# A minibinder for an Amycolatopsis START domain protein

The target is the coenzyme Q-binding protein COQ10 START domain-containing protein from Amycolatopsis.

Target sequence: MDKATYRIEVHAPAQACYDWWRPLTRLPEIFSDVESVEAVTGDETRTRWKVAGPAGSTVEWEARITEDAAPHRLAWTTVAESDPDVTNAGVVLFEDLGDGRTGLEVSLEYALPGGKLGEAVAALLANPQNKVERACTEFKRIIEAR

Starting binder: NLNGPPSKKEIEELVAFIREKFRGAGMSEKEIDDFVAAVLEYIRENPTLRQFLSLVKMLIFMIALFLVPN

The two are predicted to dock like this:
């Protein structure tokens, strides 16, 4: 299991940061390759994610909140029933730094395939932290402009 | 047919998607060719449509979350 992590200081209270993140539905604003994230009717813990795929198709999956310790910790994972061989999870930590500031730490976890393809993917993604860093930076811009 | 193979068209569409995304991320043609070769070898070794669809979901997920556009 591999992981990409980035930490940034955000000039907004931890509760405000948590409230923005908790529904997950605004994540396309900071992960531009994610087309949409929508709540699943009747289940506040589940969301449906859509990403553009080959030949104009859409690939979609569901995620479920696995940890919710408001306002300090939020975690989610893909729902294993749709693809039991793919494990992907996100964790966000919101550290109250005082004076309306938050230490935000975002981690995305993923599983690589074995063999030569896994080596090729790992080499390709030599700096996976760059995508997480861009998302954190964009979040900071958005929340601080309120 | 999840136990039968993916179509040639499906494989070609995946390869085209990979090339487009990786060119957009500023990868060289050699890097892209090497990656595509690894994908095609994986498909030969894992020949069912079920395995192909799992591969597509995994690759698209990794690209969406981790590949940085140039």
């Amino acid at each position: 299991m591999d992981k990409a992590t980035y930490r940034i200081e955000v000039h907004a209270p931890a509760q405000a940061c948590y409230d923005w993140w908790r529904p997950l539905t605004r994540l396309p604003e900071i992960f531009s390759d994610v087309e949409s994230v929508e709540a699943v009717t009747g289940d506040e813990t589940r969301t449906r994610w859509k990403v553009a795929g080959p030949a104009g198709s859409t690939v979609e999956w569901e995620a479920r909140i696995t940890e919710d310790a408001a306002p300090h910790r939020l975690a989610w994972t893909t729902v294993a029933e749709s693809d039991p061989d793919v494990t992907n999870a996100g964790v966000v930590l919101f550290e109250d730094l005082g004076d309306g500031r938050t230490g935000l730490e975002v981690s995305l976890e993923y599983a690589l395939p074995g063999g030569k393809l896994g080596e090729a993917v790992a080499a390709l993604l030599a700096n996976p932290q760059n995508k997480v860093e861009r998302a954190c930076t964009e979040f900071k811009r958005i929340i601080e402009a309120r | 047919n999840l136990n039968g193979p993916p179509s040639k068209k499906e494989i070609e569409e995946l390869v085209a998607f990979i090339r487009e995304k990786f060119r957009g991320a500023g990868m060289s043609e050699k890097e892209i060719d090497d990656f595509v070769a690894a994908v095609l070898e994986y498909i030969r070794e894992n020949p069912t449509l079920r395995q192909f669809l799992s591969l597509v979901k995994m690759l698209i997920f990794m690209i969406a979350l981790f590949l940085v556009p140039n």

All structures and outcomes here are computed predictions, not measurements, and real binding may differ.

## Helix 2 and the neighboring face of helix 3

With Phe35→Tyr, the binder's predicted association with the target deteriorates. Phe35, in binder helix 2, rests against a nonpolar helical patch formed by target Leu117, Ala120, Val121 and Leu124. Tyrosine keeps most of these contacts but loses Leu117. Its hydroxyl is costly to bury without a hydrogen-bond partner, which may explain why the variant does worse despite a new salt bridge between binder Lys57 and target Asp83. The starting design remains the parent, the best design so far, from which the next variant is made and against which it is judged.

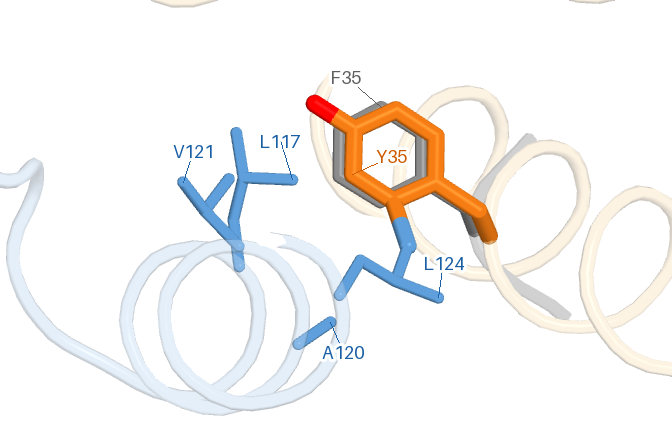
Phe35→Tyr beside target Leu117, Ala120, Val121 and Leu124, with the old side chain in gray, the new one in orange and target residues in blue. Dashes in these pictures mark polar contacts in a single prediction; the text counts only contacts that most of the models share.

The variant combining Met58→Ile and Ile63→Pro is predicted to lower affinity. Both positions lie in binder helix 3. Residue 58 trades target Pro113 for Val86, while residue 63, which only grazes target Asp33 and Lys131 in the parent, now meets Ala4, Tyr110 and Val132. The whole binder shifts, and several contacts disappear, including that of binder Met62 with target Leu125. Proline lacks the backbone NH needed for helical hydrogen bonding, making it a plausible culprit, but neither replacement is tested alone. Both are discarded.

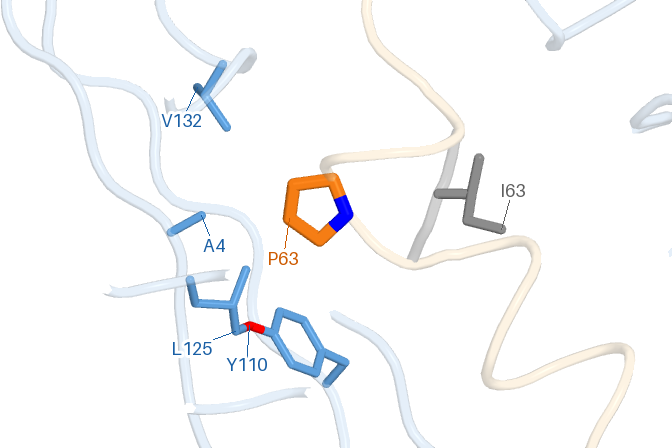
Ile63→Pro near target Ala4, Tyr110, Leu125 and Val132, with the old binder laid onto the new pose.

Carrying Ser54→Asn, the binder is expected to bind about as before. This helix 3 serine sits at the fringe of the interface, just brushing target Asp83 and Val86, and asparagine brushes only Asp83. Exchanging small polar side chains at such an edge apparently matters little, even with an added contact between binder Leu65 and target Phe31. The parent keeps serine.

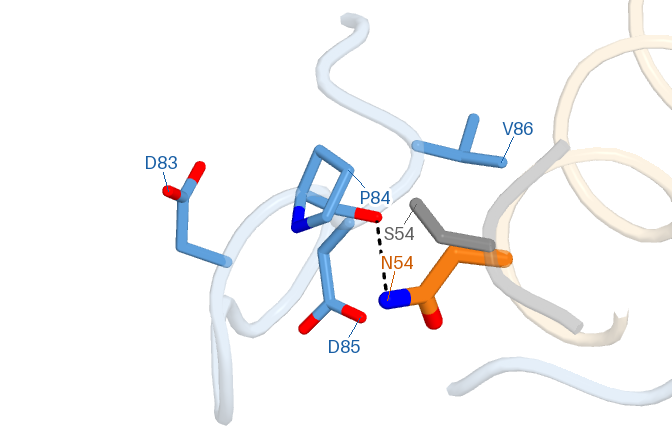
Ser54→Asn beside target Asp83, Pro84, Asp85 and Val86.

With Ala38→Val, the modelled association improves. Alanine in helix 2 scarcely reaches target Leu117 and Ala120, whereas valine sits against both and against Lys116. Elsewhere, binder Met58 gains contact with target Leu117, and binder Lys57 pairs with target Asp83. A reasonable reading is that a larger side chain fills space that alanine leaves open. This variant becomes the parent.

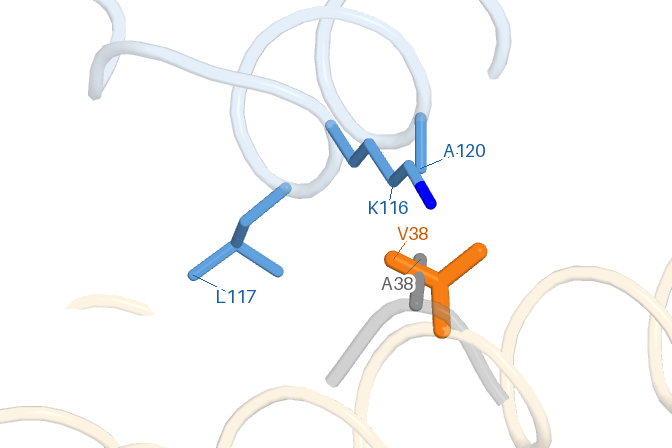
Ala38→Val facing target Lys116, Leu117 and Ala120.

## Helix 1, the following loop and the far end of helix 3

Together, Lys21→Gln and Phe66→Trp are computed to lower affinity. In helix 1, Lys21 forms a salt bridge with target Asp33, while neutral glutamine finds no lasting partner. In helix 3, tryptophan retains the contacts of Phe66 with target Leu108, Tyr110 and Leu125 and adds Ala4 and Pro128, but neighboring binder Leu67 loses its backbone hydrogen bond to target Lys131. The lost charge, the bulkier ring or both could be responsible, so touching more residues is no guarantee of a better design. Neither replacement is kept.

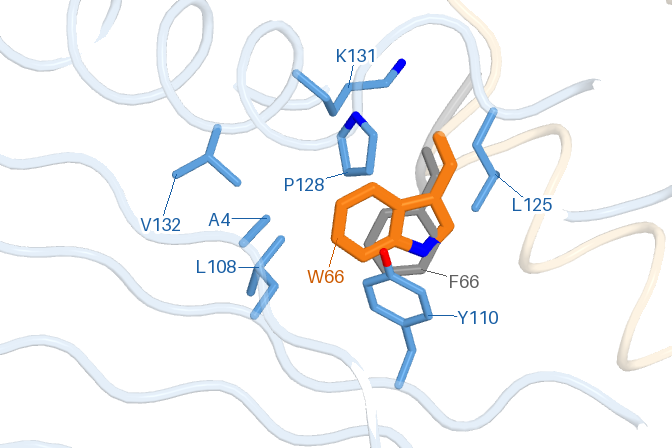
Phe66→Trp among target Ala4, Leu108, Tyr110, Leu125, Pro128 and Lys131.

Given Met27→Lys and Ile60→Thr, the binder is predicted to bind more readily. Met27, in the loop after helix 1, lies against target Leu124, whereas lysine only skims Leu124 and Ala126. In helix 3, Ile60 touches target Gly53, Pro54 and Val59, and threonine retains just Val59. These thinner contacts do not explain the gain. Polar side chains might suit partly exposed sites better, but the credit belongs to the pair, and both pass into the new parent.

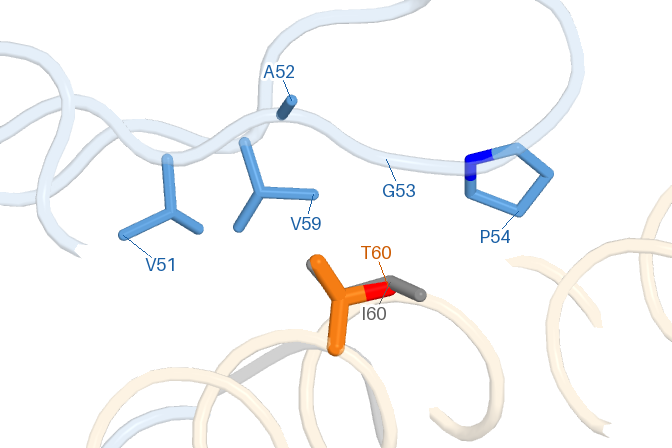
Ile60→Thr beside target Val51, Ala52, Gly53, Pro54 and Val59.

With Glu13→Asp and Phe61→Val, the predicted association strengthens. The shorter acid in helix 1 still meets target Ala55. Valine in helix 3 preserves the ring's contacts with target Trp61 and Val86 but gives up Asn88, which binder Leu65 now reaches. Binder Lys57 leaves target Val86 and gains a salt bridge with Asp85. A smaller residue at 61 may let helix 3 settle more comfortably, although this variant cannot separate the two effects. Both replacements are carried forward.

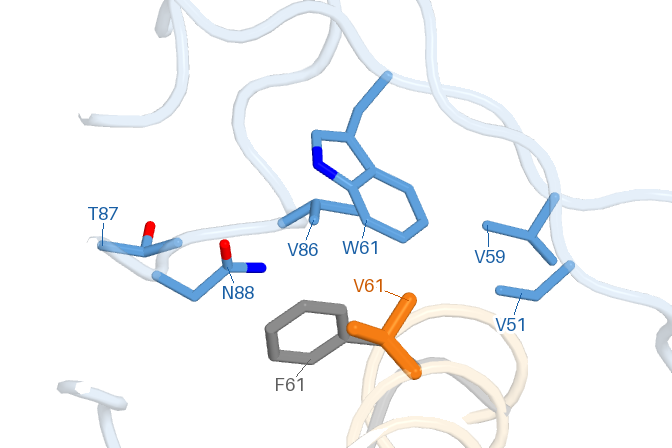
Phe61→Val near target Val51, Val59, Trp61, Val86 and Asn88.

Variant Phe22→Met is predicted to enhance affinity. Either side chain at this helix 1 position leans on target Leu124, and the differences appear nearby. Binder Phe66 gains contact with target Leu125 as binder Met62 loses it, and binder Leu67 moves from target Leu125 to Leu124. Methionine is nonpolar but more flexible than an aromatic ring, so it may allow a better shared fit around these leucines. Met22 joins the parent.

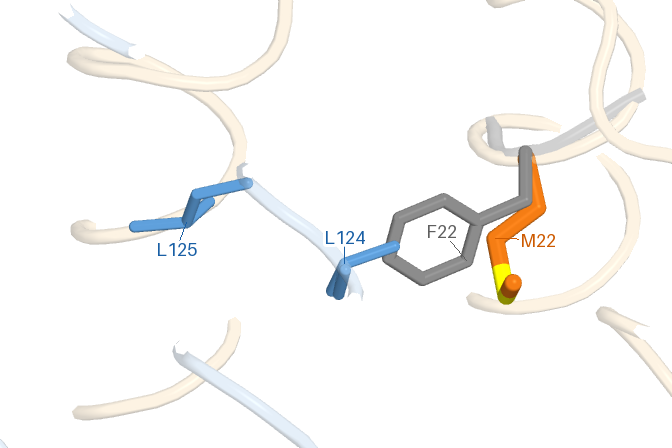
Phe22→Met next to target Leu124 and Leu125.

## Facing the target's strands and helical patch

With Ala64→Gln in place, the binder is expected to bind much as the parent does. Ala64, in helix 3, touches target Val51 and makes a backbone hydrogen bond to Lys131. Glutamine keeps both, reaches target Asp33 and hydrogen-bonds to the backbone of Ala52. However, binder Ser54 and Lys57 lose their interactions with target Asp85, and binder Leu65 swaps target Asn88 for Trp61. Gains and losses may cancel, and alanine stays.

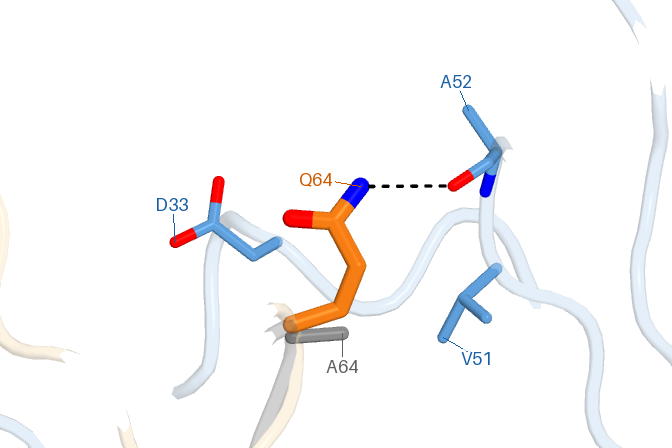
Ala64→Gln beside target Asp33, Val51 and Ala52.

With Val38→Glu, the modelled association holds. Valine contacts target Leu117 and Ala120, while glutamate keeps only Ala120, and binder Met58 also loses Leu117. This refines the earlier lesson at position 38, since neither a fully nonpolar residue nor those Leu117 contacts seem essential. Glutamate's methylene groups may supply enough of the bulk that alanine lacks. The parent retains valine.

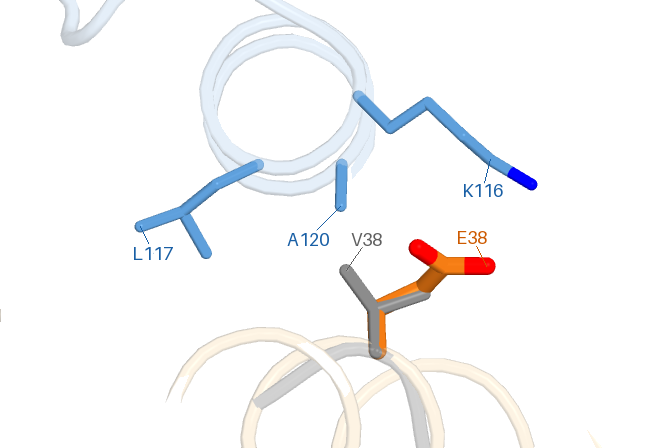
Val38→Glu facing target Lys116, Leu117 and Ala120.

The pairing of Phe17→Thr and Leu65→Glu is predicted to reduce affinity. From helix 1, Phe17 spreads across target Ala52, Gly53 and Pro54, but threonine reaches only Pro54. In helix 3, glutamate replaces leucine's packing against target Asn88 with a hydrogen bond. Both replacements remove nonpolar surface, and a hydrogen bond may not repay the cost of taking a carboxylate out of water. Their separate shares are unknown, and the parent is unchanged.

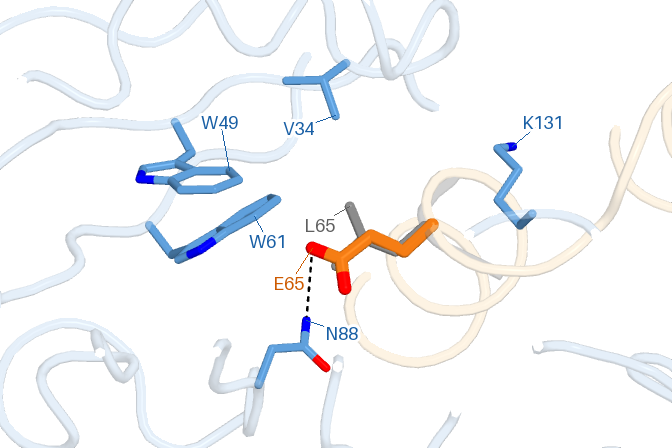
Leu65→Glu among target Val34, Trp49, Trp61, Asn88 and Lys131.

Bearing Leu55→Ala and Val61→Phe, the binder is expected to bind less readily. Leu55, in helix 3, has only a glancing contact with target Leu117, and alanine has no stable one. Phenylalanine at 61 again adds target Asn88 to Trp61 and Val86, while binder Ser54 and Lys57 let go of target Asp85 and binder Lys27 loses target Leu124. This agrees with the earlier hint that a compact residue suits position 61, though trimming Leu55 could also loosen the binder's own packing. Leu55 and Val61 remain.

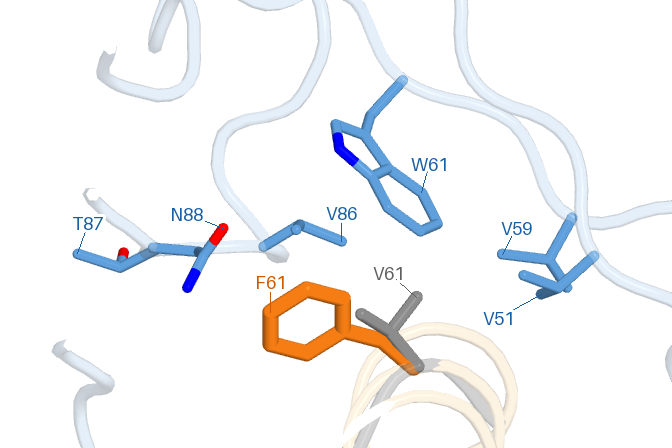
Val61→Phe near target Val51, Val59, Trp61, Val86 and Asn88.

## Around target Pro54 and along binder helix 3

With Asp13→Ala, the predicted association is about the same. Aspartate rests on target Ala55, whereas alanine only grazes Pro54 and Ala55, suggesting that little depends on this side chain. The salt bridge from binder Lys57 to target Asp85 also disappears without evident cost, a caution against using it to explain other outcomes. Asp13 stays in the parent.

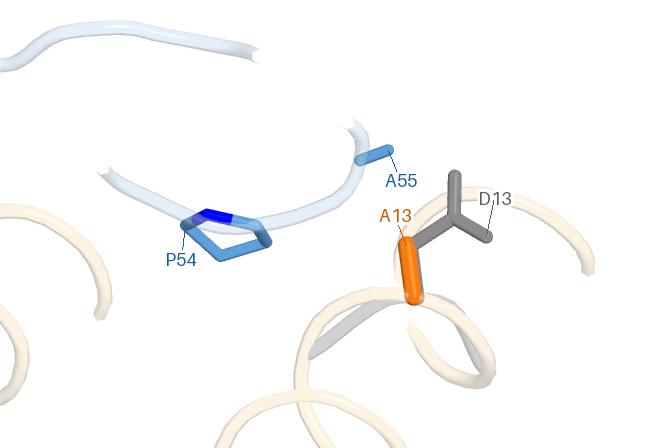
Asp13→Ala beside target Pro54 and Ala55.

Variant Phe66→Glu is computed to lower affinity. The ring lies in a largely nonpolar pocket lined by target Leu108, Tyr110, Leu125 and Pro128, and glutamate keeps only Tyr110 and Leu125. It probably pays twice, by filling less of the pocket and by bringing a charge into it. Because this is a lone replacement, it gives direct evidence that position 66 matters in the model. Phenylalanine is retained.

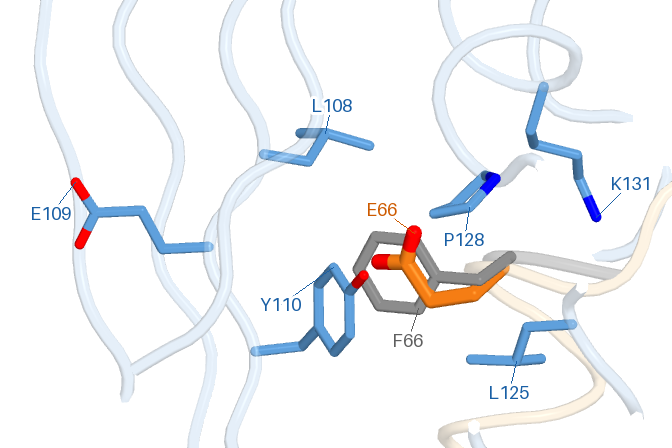
Phe66→Glu among target Leu108, Tyr110, Leu125, Pro128 and Lys131.

After Leu59→Ile, the binder is predicted to bind as before. This helix 3 leucine hardly reaches target Val121, and isoleucine makes no persistent target contact, although binder Met58 picks up Val121. A swap between similar nonpolar residues with so little contact plausibly has little to disturb. The parent keeps leucine.

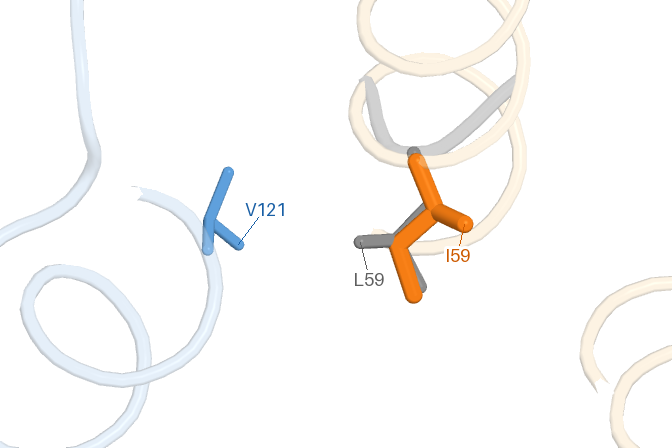
Leu59→Ile near target Val121.

With Phe17→Leu and Lys21→Arg, the modelled association stays level. Leucine loses target Ala52 but still covers Gly53 and Pro54, more than threonine manages. In this parent Lys21 only brushes target Asp33, and arginine makes a similarly faint contact with Ala52. Preserving nonpolar bulk at 17 and positive charge at 21 may be why the pair is tolerated. Neither replacement is adopted.

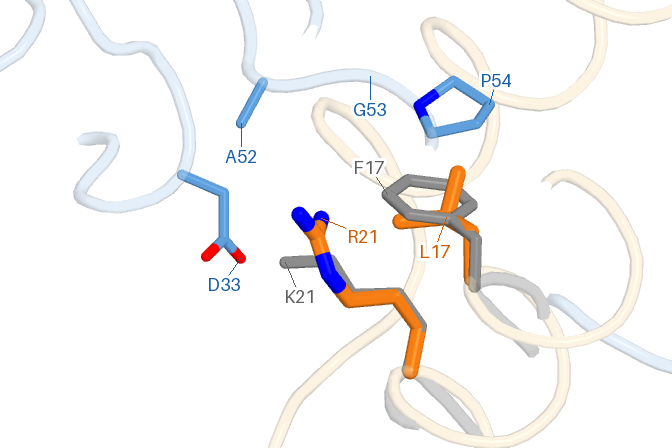
Phe17→Leu and Lys21→Arg beside target Asp33, Ala52, Gly53 and Pro54.

## The interface as a whole

The best design in the series carries Glu13→Asp, Phe22→Met, Met27→Lys, Ala38→Val, Ile60→Thr and Phe61→Val. It ranks far above the starting binder, and its interface is predicted with confidence.

Final sequence: NLNGPPSKKEIEDLVAFIREKMRGAGKSEKEIDDFVAVVLEYIRENPTLRQFLSLVKMLTVMIALFLVPN

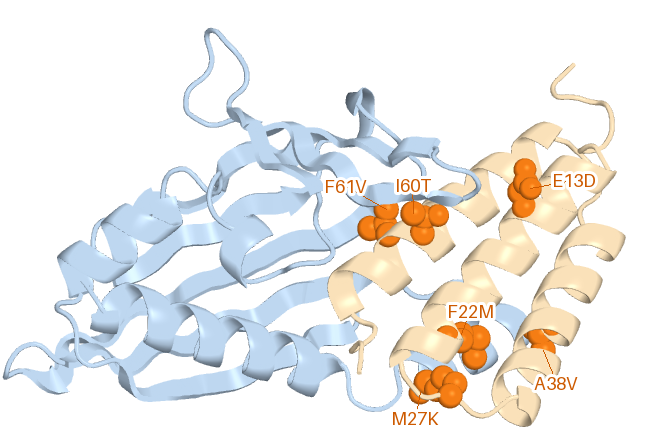
The whole final complex, with the target in pale blue, the binder in pale orange and side chains that differ from the start as orange spheres.

The predictions favor a mostly nonpolar interface with side chains sized to each site. Against the target helix from Leu117 to Leu124, they prefer phenylalanine to tyrosine at binder position 35, flexible methionine to phenylalanine at 22, and something larger than alanine at 38, where valine and glutamate do about equally well. The pocket around target Leu108 and Tyr110 favors the uncharged ring of binder Phe66.

Paired replacements give less certain support for a sizeable nonpolar residue at binder position 17 over target Gly53 and Pro54, compact valine at 61 against target Trp61 and Val86, leucine at 65, and the polar combination of Lys27 and Thr60. In the final model, binder Lys57 pairs with target Asp83 and Asp85, and backbone hydrogen bonds join binder Ala64 and Leu67 to target Lys131 and binder Pro69 to target Arg134, though no variant isolates their value. Binder positions 13, 54, 59 and 64 tolerate the single replacements tried.

The predictions argue most directly against a hydroxyl on the ring at 35 and a negative charge at 66. They also disfavor the combinations that put proline inside helix 3, tryptophan at 66, phenylalanine back at 61, or polar residues at both 17 and 65.